The target is a DUF3168 domain-containing protein from Rhizobiaceae.

Target sequence: MASAELELQGAMVARLKADAPLTSLISGRVYDQPPADLNGVVPAATYPYVTLGEAQTIRDDATCVRGGEIYLTLHAWSRAVGFPEVKRIADAVADSLHDAPLALATNRLNSIEYRQTRVFRDPDGITSHAVIEFVAFTEKP

Starting minibinder sequence: SEEAEKYYEEFKNAKNLKEFEDASEKFIELVEEVRKDPKAKEKLKELLEMNKKMDKIVEKLYEKFEQ

Co-folded model of the target and the binder:
């Protein structure tokens, strides 16, 4: 049985890589694992980029519904001074995915909704980081 | 430090978004180079403090270019 999280994340990545507003900002730099050296340092040429974040599925056992709520994050990463670049990237991601009619291979997507973006300066002092949160409602076939 | 103040002035004097983004790239390259030198801890601290100050004001600078 294919994971709804896996199918959803794959569909999200495919949509983001095809989204012209987003690709104008980051090209095709949407990763599960970004390139990094042996010390875990992402090369400067990789910025800006987007990565997959955490996903959490909550089953609704009380209603016997064959589906669930999937809480997902995506992360945007920027080395521009200040927060405007990472905020523009996060907005483009949200616009691309909010209410998007994603086709999943075996599961059915009822809806995907943007929730919020939180923006931080990373501990290295130079990387801007956005956590972009979504909730999706899926059904098994 | 003179370098932190130099970059701060470059950001404020940028005439358009491209000049601002070009200065940003140069600044980050400097920070990365300085980070590799353990003898330059005070210089690194000053550069990171300037970057932190920019976090607070850069939206206003950026709006200047959008207008």
């Amino acid at each position: 049985m294919a994971s709804a999280e896996l199918e959803l994340q794959g569909a999200m990545v495919a949509r983001l890589k095809a989204d012209a507003p987003l690709t104008s900002l980051i090209s095709g730099r949407v990763y599960d694992q970004p390139p990094a050296d042996l010390n875990g340092v992402v090369p400067a040429a990789t910025y800006p980029y987007v990565t997959l974040g955490e996903a959490q599925t909550i089953r609704d056992d009380a209603t016997c519904v064959r589906g669930g709520e999937i809480y997902l994050t995506l992360h945007a990463w920027s080395r521009a001074v200040g927060f405007p670049e990472v905020k523009r990237i996060a907005d483009a991601v949200a616009d691309s995915l909010h209410d998007a009619p994603l086709a999943l291979a075996t599961n059915r997507l009822n809806s995907i909704e943007y929730r919020q973006t939180r923006v931080f300066r990373d501990p290295d002092g130079i990387t801007s980081h956005a956590v972009i949160e979504f909730v999706a409602f899926t059904e098994k076939p | 430090s003179e370098e932190a103040e130099k970059y701060y002035e470059e950001f404020k004097n940028a005439k358009n978004l491209k000049e601002f983004e070009d200065a940003s790239e140069k600044f980050i390259e400097l920070v990365e180079e300085v980070r590799k030198d353990p003898k330059a801890k005070e210089k690194l601290k000053e550069l990171l403090e300037m970057n932190k100050k920019m976090d607070k004001i850069v939206e206003k600078l950026y709006e200047k270019f959008e207008q």

All structures and outcomes here are computed, so every verdict on binding is a prediction rather than a measurement.

The first variant changes binder Phe20 to Met and Arg35 to Met in helix 2, and Leu61 to Lys in helix 3. Phe20 grazes target Val81, Arg35 hydrogen-bonds to the backbone of target Asp124, and Leu61 has no lasting contact. Taken together, the edits are a predicted improvement. Met35 rests against target Ile126, while Met20 and Lys61 make no lasting contact, and binder Ser24 loses its hydrogen bond to target Val81. A nonpolar side chain plausibly suits Ile126, though no edit can be credited alone. This variant becomes the parent sequence, on which further edits are made.

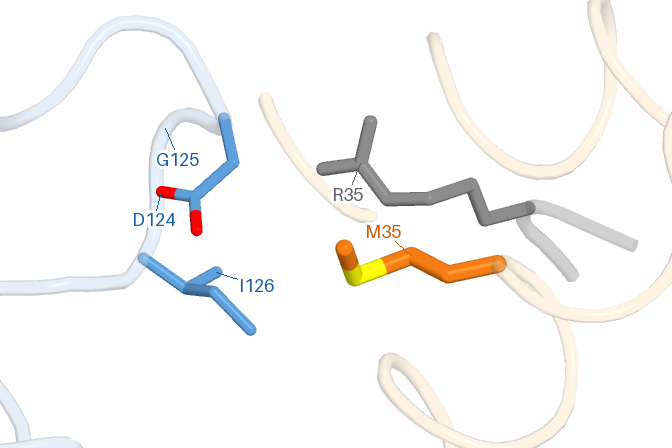
Arg35 to Met beside target Asp124, Gly125 and Ile126, with the old side chain gray, the new one orange and target residues blue. The close-ups each come from a single predicted structure, whose polar contacts are dashed; the text counts only contacts that most of the models share.

Next come Met35 to Glu, at the contact with target Ile126, and Asp55 to Asn in helix 3. Asp55 hydrogen-bonds to the backbone of target Gly82 and forms a salt bridge with target Arg121. If these edits are made, binding is likely to be comparable. Glu35 pairs with target Arg79, while the uncharged Asn55 keeps the backbone bond but loses the salt bridge. Gains and losses may cancel, and the parent sequence stays.

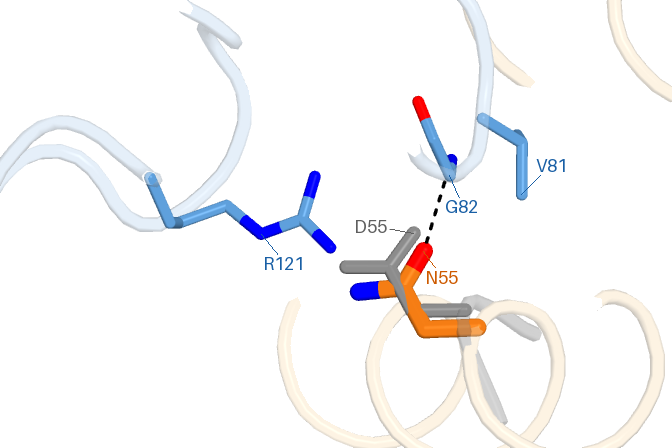
Asp55 to Asn beside target Val81, Gly82 and Arg121.

A single edit, Ser24 to Ala, removes the hydroxyl from a helix 2 residue lying against target Val81. It makes predicted binding weaker. The variant cannot be placed reliably on the target, so no contacts explain the loss, and Ser24 is retained.

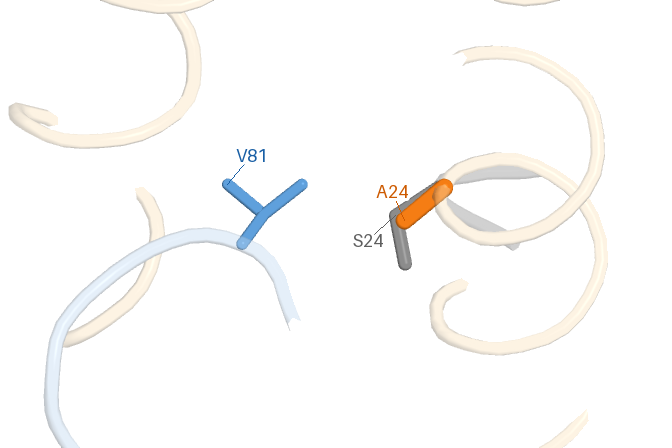
Ser24 to Ala beside target Val81.

Asn51 to Val alters a helix 3 residue that hydrogen-bonds to the backbone of target Gly125. Following this edit, the modelled complex shows greatly improved binding. Val51 leans on target Arg121, while binder Phe11 regains contact with target Val81 and binder Val58 meets target Gly82. In this setting, closer packing seems to outweigh the lost hydrogen bond. Val51 enters the parent sequence.

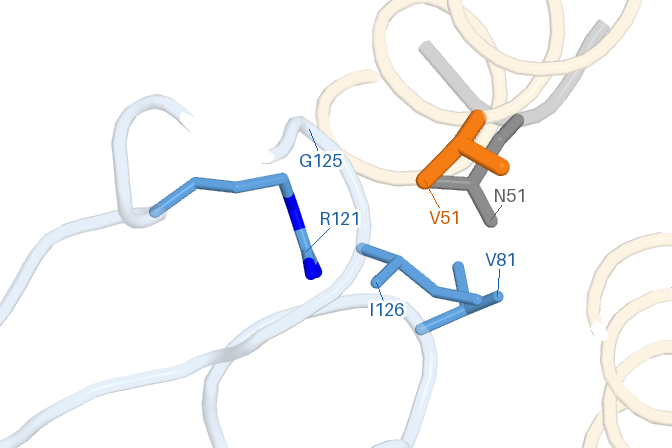
Asn51 to Val among target Val81, Arg121, Gly125 and Ile126.

Two helix 3 edits follow, Leu48 to Met and Asp55 to His. Leu48 touches target Gly125, and Asp55 engages target Gly82 and Arg121. The predicted result is a large setback. Met48 extends to target Ile126, and His55 hydrogen-bonds to target Gly82, Gly125 and Arg121, but the salt bridge disappears, as does the packing by binder Phe11 and Val51. A bulky ring in place of the acid may unsettle its neighbors, although Met48 could share the blame. Both edits are dropped.

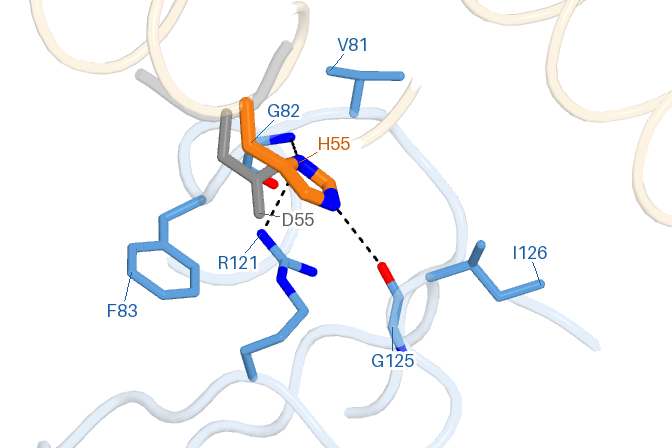
Asp55 to His among target Val81, Gly82, Arg121 and Gly125.

Glu10 to Gln in helix 1 and Glu66 to Ile in helix 3 change binder residues with no lasting target contact in the parent sequence. With these edits, binding is likely to be better. Neither new residue engages the target, so the contacts do not explain the gain. Both edits are carried forward.

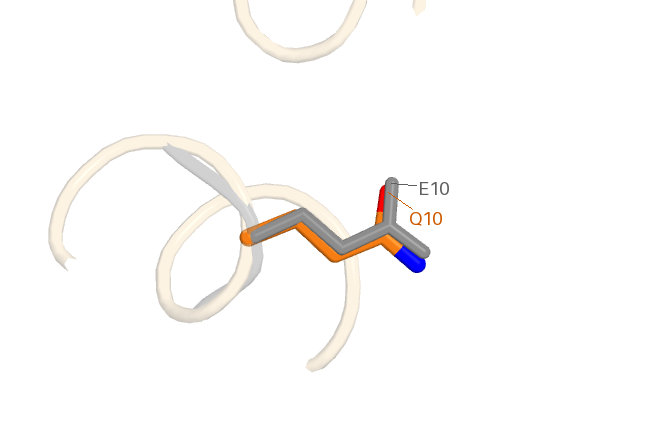
Glu10 to Gln, with no target residue near enough to draw.

The next variant combines Ser24 to Gly, Val51 to Asn and Asp55 to Glu. Ser24 lies against target Val81, Val51 now only brushes target Arg121 and Gly125, and Asp55 engages target Gly82 and Arg121. The combination makes predicted binding stronger. Gly24 only grazes Val81, Asn51 restores the hydrogen bond to Gly125, and Glu55 keeps the salt bridge while giving up Gly82. The longer acid may reach Arg121 in a way that accommodates Asn51, but the contributions cannot be separated. This becomes the parent sequence.

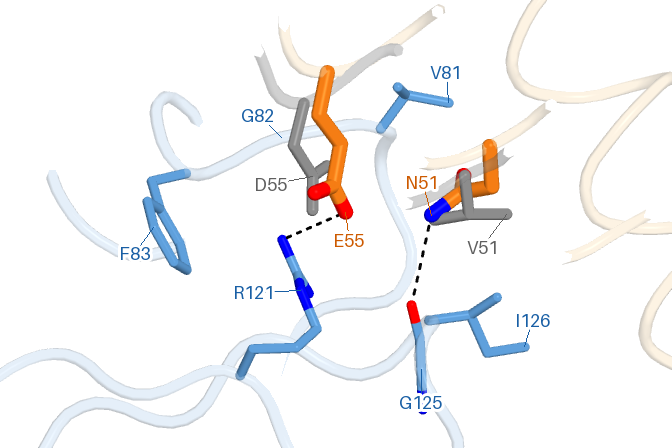
Asp55 to Glu and Val51 to Asn near target Gly82, Arg121 and Gly125.

Phe11 to Asp changes the helix 1 ring that sits against target Val81, and Glu55 to Thr changes the partner of target Arg121. Following these edits, the modelled complex shows severely impaired binding. No dependable arrangement of the chains emerges. Aspartate is probably a poor neighbor for the nonpolar valine, and threonine cannot form a salt bridge. Neither edit is kept.

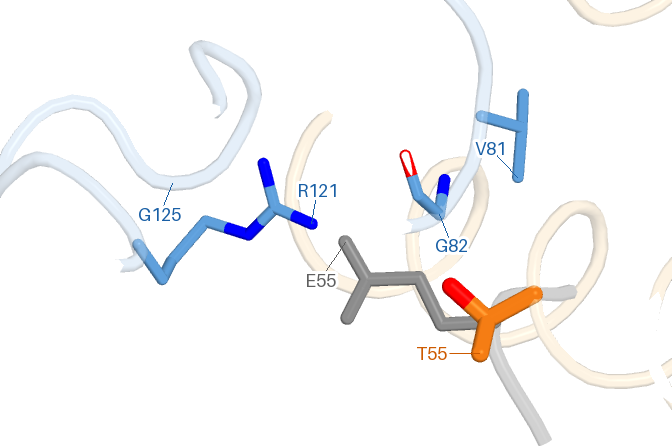
Glu55 to Thr near target Gly82 and Arg121, with the variant overlaid on the parent's pose.

Gly24 to Leu in helix 2 is combined with Met54 to Val and Tyr62 to Trp in helix 3. Gly24 grazes target Val81, Met54 presses against it, and Tyr62 rests on target Pro84. In summary, the prediction is a major setback. The binder's position becomes uncertain. Leucine may crowd Val81, valine may fall short of it, or tryptophan may fit Pro84 poorly. The parent sequence stands.

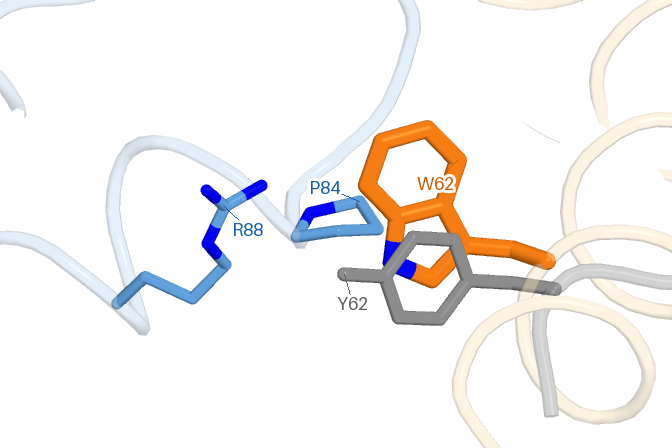
Tyr62 to Trp near target Pro84 and Arg88, with the variant overlaid on the parent's pose.

Another variant carries Glu25 to Lys, Met35 to Leu and Glu55 to Asp. Glu25, in helix 2, has no lasting contact, Met35 meets target Ile126, and Glu55 pairs with target Arg121. If these edits are made, binding is likely to be poorer. Lys25 stays clear of the target and Leu35 only skims Ile126, while Asp55 keeps the salt bridge and regains the hydrogen bond to target Gly82. Looser packing at position 35 is one possible cause. The edits are discarded.

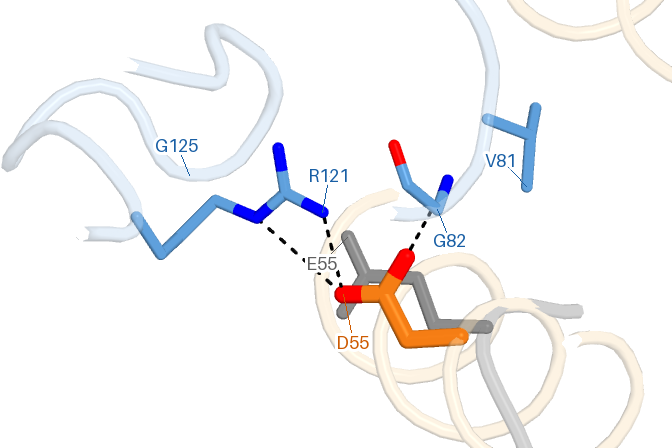
Glu55 to Asp near target Val81, Gly82, Arg121 and Gly125.

Ile28 to Gln changes a helix 2 residue nestled among target Arg79, Val81 and Ile126. This edit makes predicted binding weaker. Gln28 hydrogen-bonds to the Arg79 backbone and still touches Val81, but loses Ile126. Because the edit is made alone, it suggests that nonpolar packing between these target loops is worth more than the new hydrogen bond. Ile28 stays.

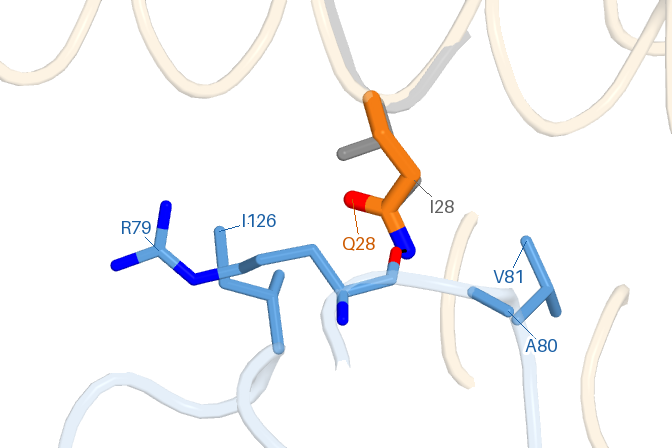
Ile28 to Gln among target Arg79, Ala80, Val81 and Ile126.

Val31 to Gly and Glu32 to Tyr in helix 2 are joined by Leu48 to Tyr in helix 3. Val31 touches target Ile126, Glu32 meets target Ala44 and forms a salt bridge with target Arg79, and Leu48 lies against target Gly125. Following these edits, the modelled complex shows much poorer binding. There is no trustworthy pose to inspect. Glycine removes a packing side chain and may destabilize the helix, while the tyrosines add bulk and remove the acid facing Arg79. The parent sequence is unchanged.

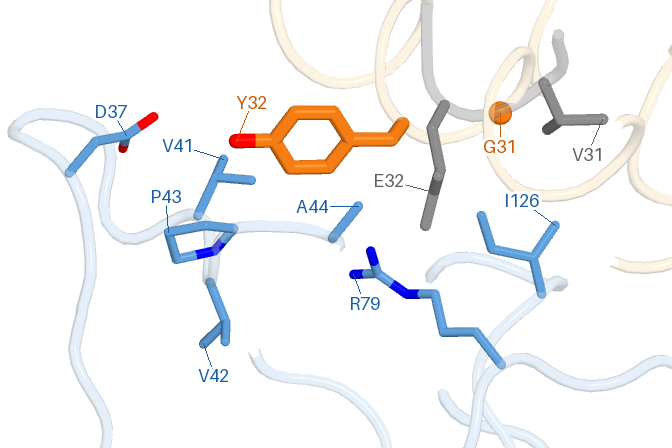
Glu32 to Tyr and Val31 to Gly near target Ala44, Arg79 and Ile126.

Glu32 to Asn and Glu55 to Asp shorten the binder's partners for target Arg79 and Arg121, respectively. The predicted result is a large setback. Asn32 offers Arg79 a hydrogen bond in place of the salt bridge, and binder Met35 shifts from target Ile126 to Arg79. Asp55 still pairs with Arg121 and also bonds to target Gly82. Losing the charge at position 32 may matter, but Asp55 also appears in the weaker Lys25 variant and could contribute. Both glutamates remain.

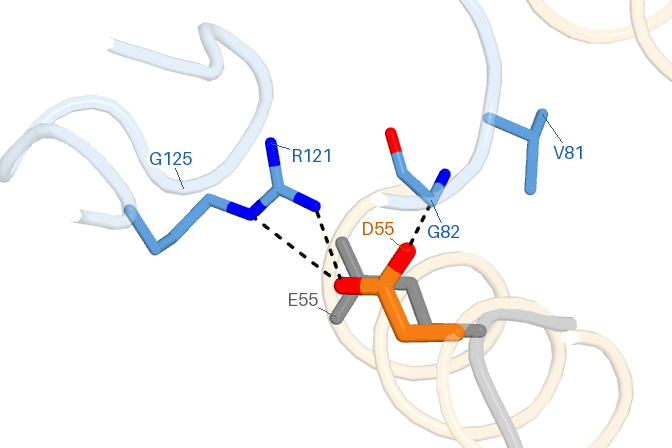
Glu55 to Asp beside target Gly82 and Arg121.

The next edits are Phe11 to Tyr, Met35 to Arg and Asn51 to Leu, one in each helix. The original residues contact target Val81, Ile126 and the Gly125 backbone, respectively. If all three edits are made, binding is likely to be far poorer. Tyr11 keeps Val81, Arg35 touches Ile126 but brings positive charge near target Arg79, and Leu51 trades the hydrogen bond for contact with Val81 and Ile126. Binder Ile28 and Val31 both lose Ile126. Charge repulsion and disturbed packing are plausible causes, and the variant is set aside.

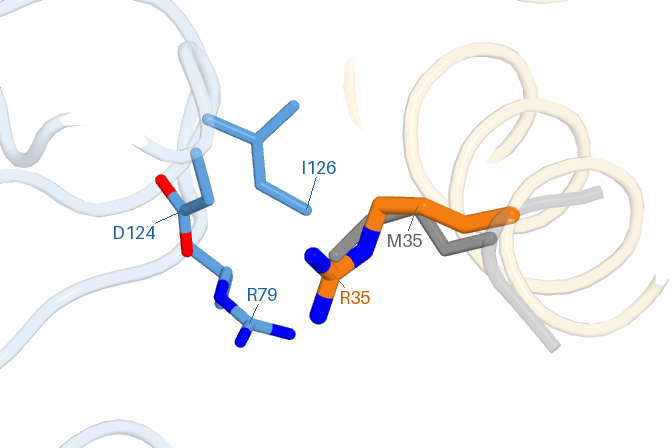
Met35 to Arg near target Arg79, Asp124 and Ile126.

Met35 to Leu and Asn51 to Glu again alter the binder's contacts with target Ile126 and Gly125. They make predicted binding weaker. Leu35 reaches Ile126 this time, but Glu51 loses the hydrogen bond and only brushes the target loops. Unlike an amide, a carboxylate cannot donate a hydrogen bond to a backbone carbonyl, which may leave its charge poorly compensated here. Leu35 may also contribute, and neither edit is kept.

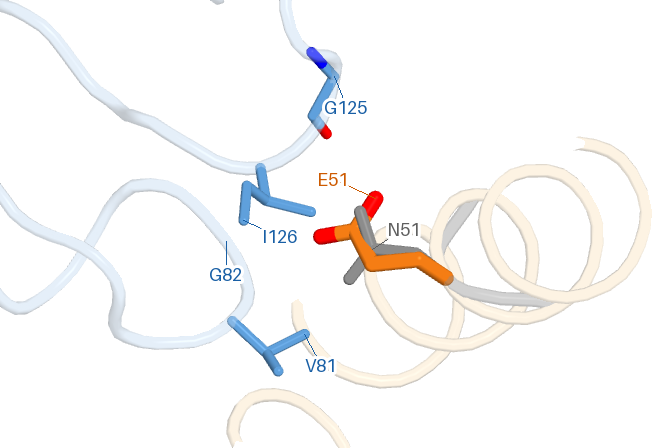
Asn51 to Glu among target Val81, Gly82, Gly125 and Ile126.

Asn51 to Val is now made alone in the current parent sequence, where Asn51 hydrogen-bonds to target Gly125. Following this edit, the modelled complex shows essentially unchanged binding. Val51 only skims target Gly125 and Ile126, without the packing on target Arg121 that accompanied its earlier large gain. Its value appears to depend on the surrounding binder residues, perhaps including Glu55 in place of Asp. Asn51 is retained.

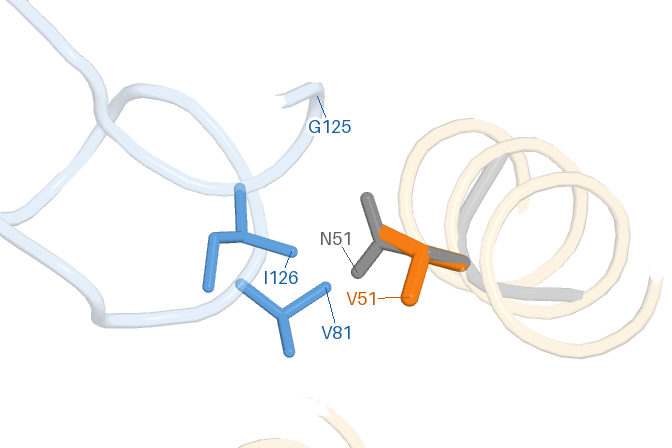
Asn51 to Val near target Val81, Gly125 and Ile126.

Ile28 to Phe, Glu32 to Met and Tyr62 to Phe are made together. Ile28 sits among target Arg79, Val81 and Ile126, Glu32 pairs with Arg79, and Tyr62 rests on target Pro84. In summary, the prediction is a major setback. The variant has no reliable placement. A ring at position 28 may be too large, and Met32 cannot form the salt bridge, but no single edit can be blamed. The parent sequence stays.

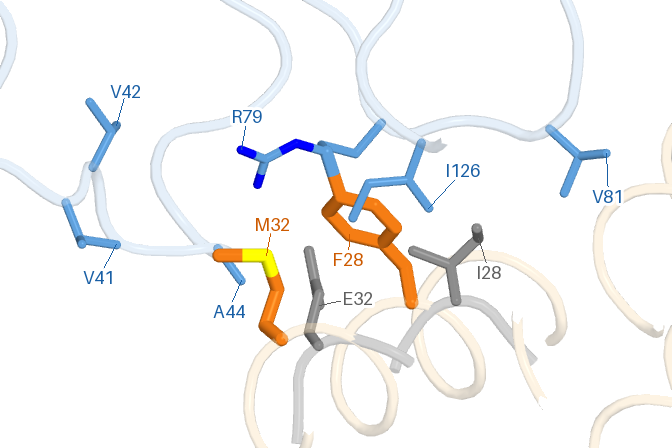
Ile28 to Phe and Glu32 to Met near target Ala44, Arg79, Val81 and Ile126.

The best design is therefore the variant that introduces Gly24 and Glu55 and restores Asn51, while inheriting Gln10, Met20, Met35, Lys61 and Ile66. Its interface is modelled with confidence, and it is predicted to bind far better than the starting design.

Final minibinder sequence: SEEAEKYYEQFKNAKNLKEMEDAGEKFIELVEEVMKDPKAKEKLKELLEMNKKMEKIVEKKYEKFIQ

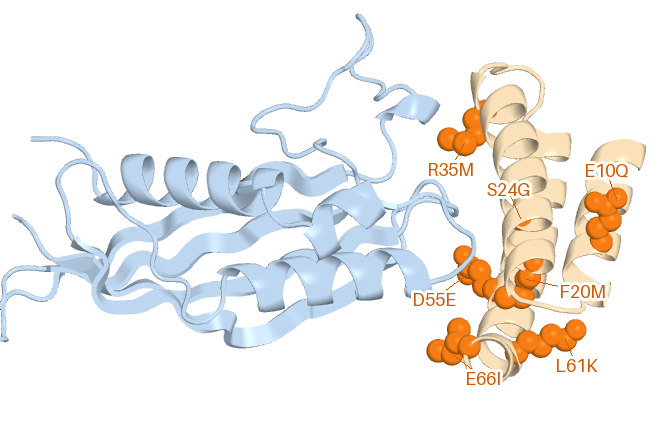
The whole final complex, with the target pale blue, the binder pale orange and side chains that differ from the start shown as orange spheres.

The predictions favor a binder that covers the target's nonpolar loop residues and places acids beside the neighboring arginines. Binder Phe11, Ile28, Met54 and Val58 surround target Val81, while Ile28, Val31 and Met35 cover target Ile126. Binder Leu48 lies against target Gly125, and Val58 and Tyr62 meet target Pro84. Glutamates at binder positions 32 and 55 pair with target Arg79 and Arg121. Position 51 accepts either Asn, for a backbone hydrogen bond, or a compact Val, depending on context. Position 24 is small in the favored design, as Gly or earlier Ser, although Ala fares worse than Ser.

The predictions disfavor a polar Gln at position 28. Less certainly, since the evidence comes from combined edits, they argue against removing the charge at 32, placing Arg at 35 near target Arg79, putting an acid at 11 or 51, and adding bulk at 24, 28 or 55. Extra hydrogen bonds do not by themselves improve predicted binding, particularly when they come at the cost of nonpolar packing or a salt bridge.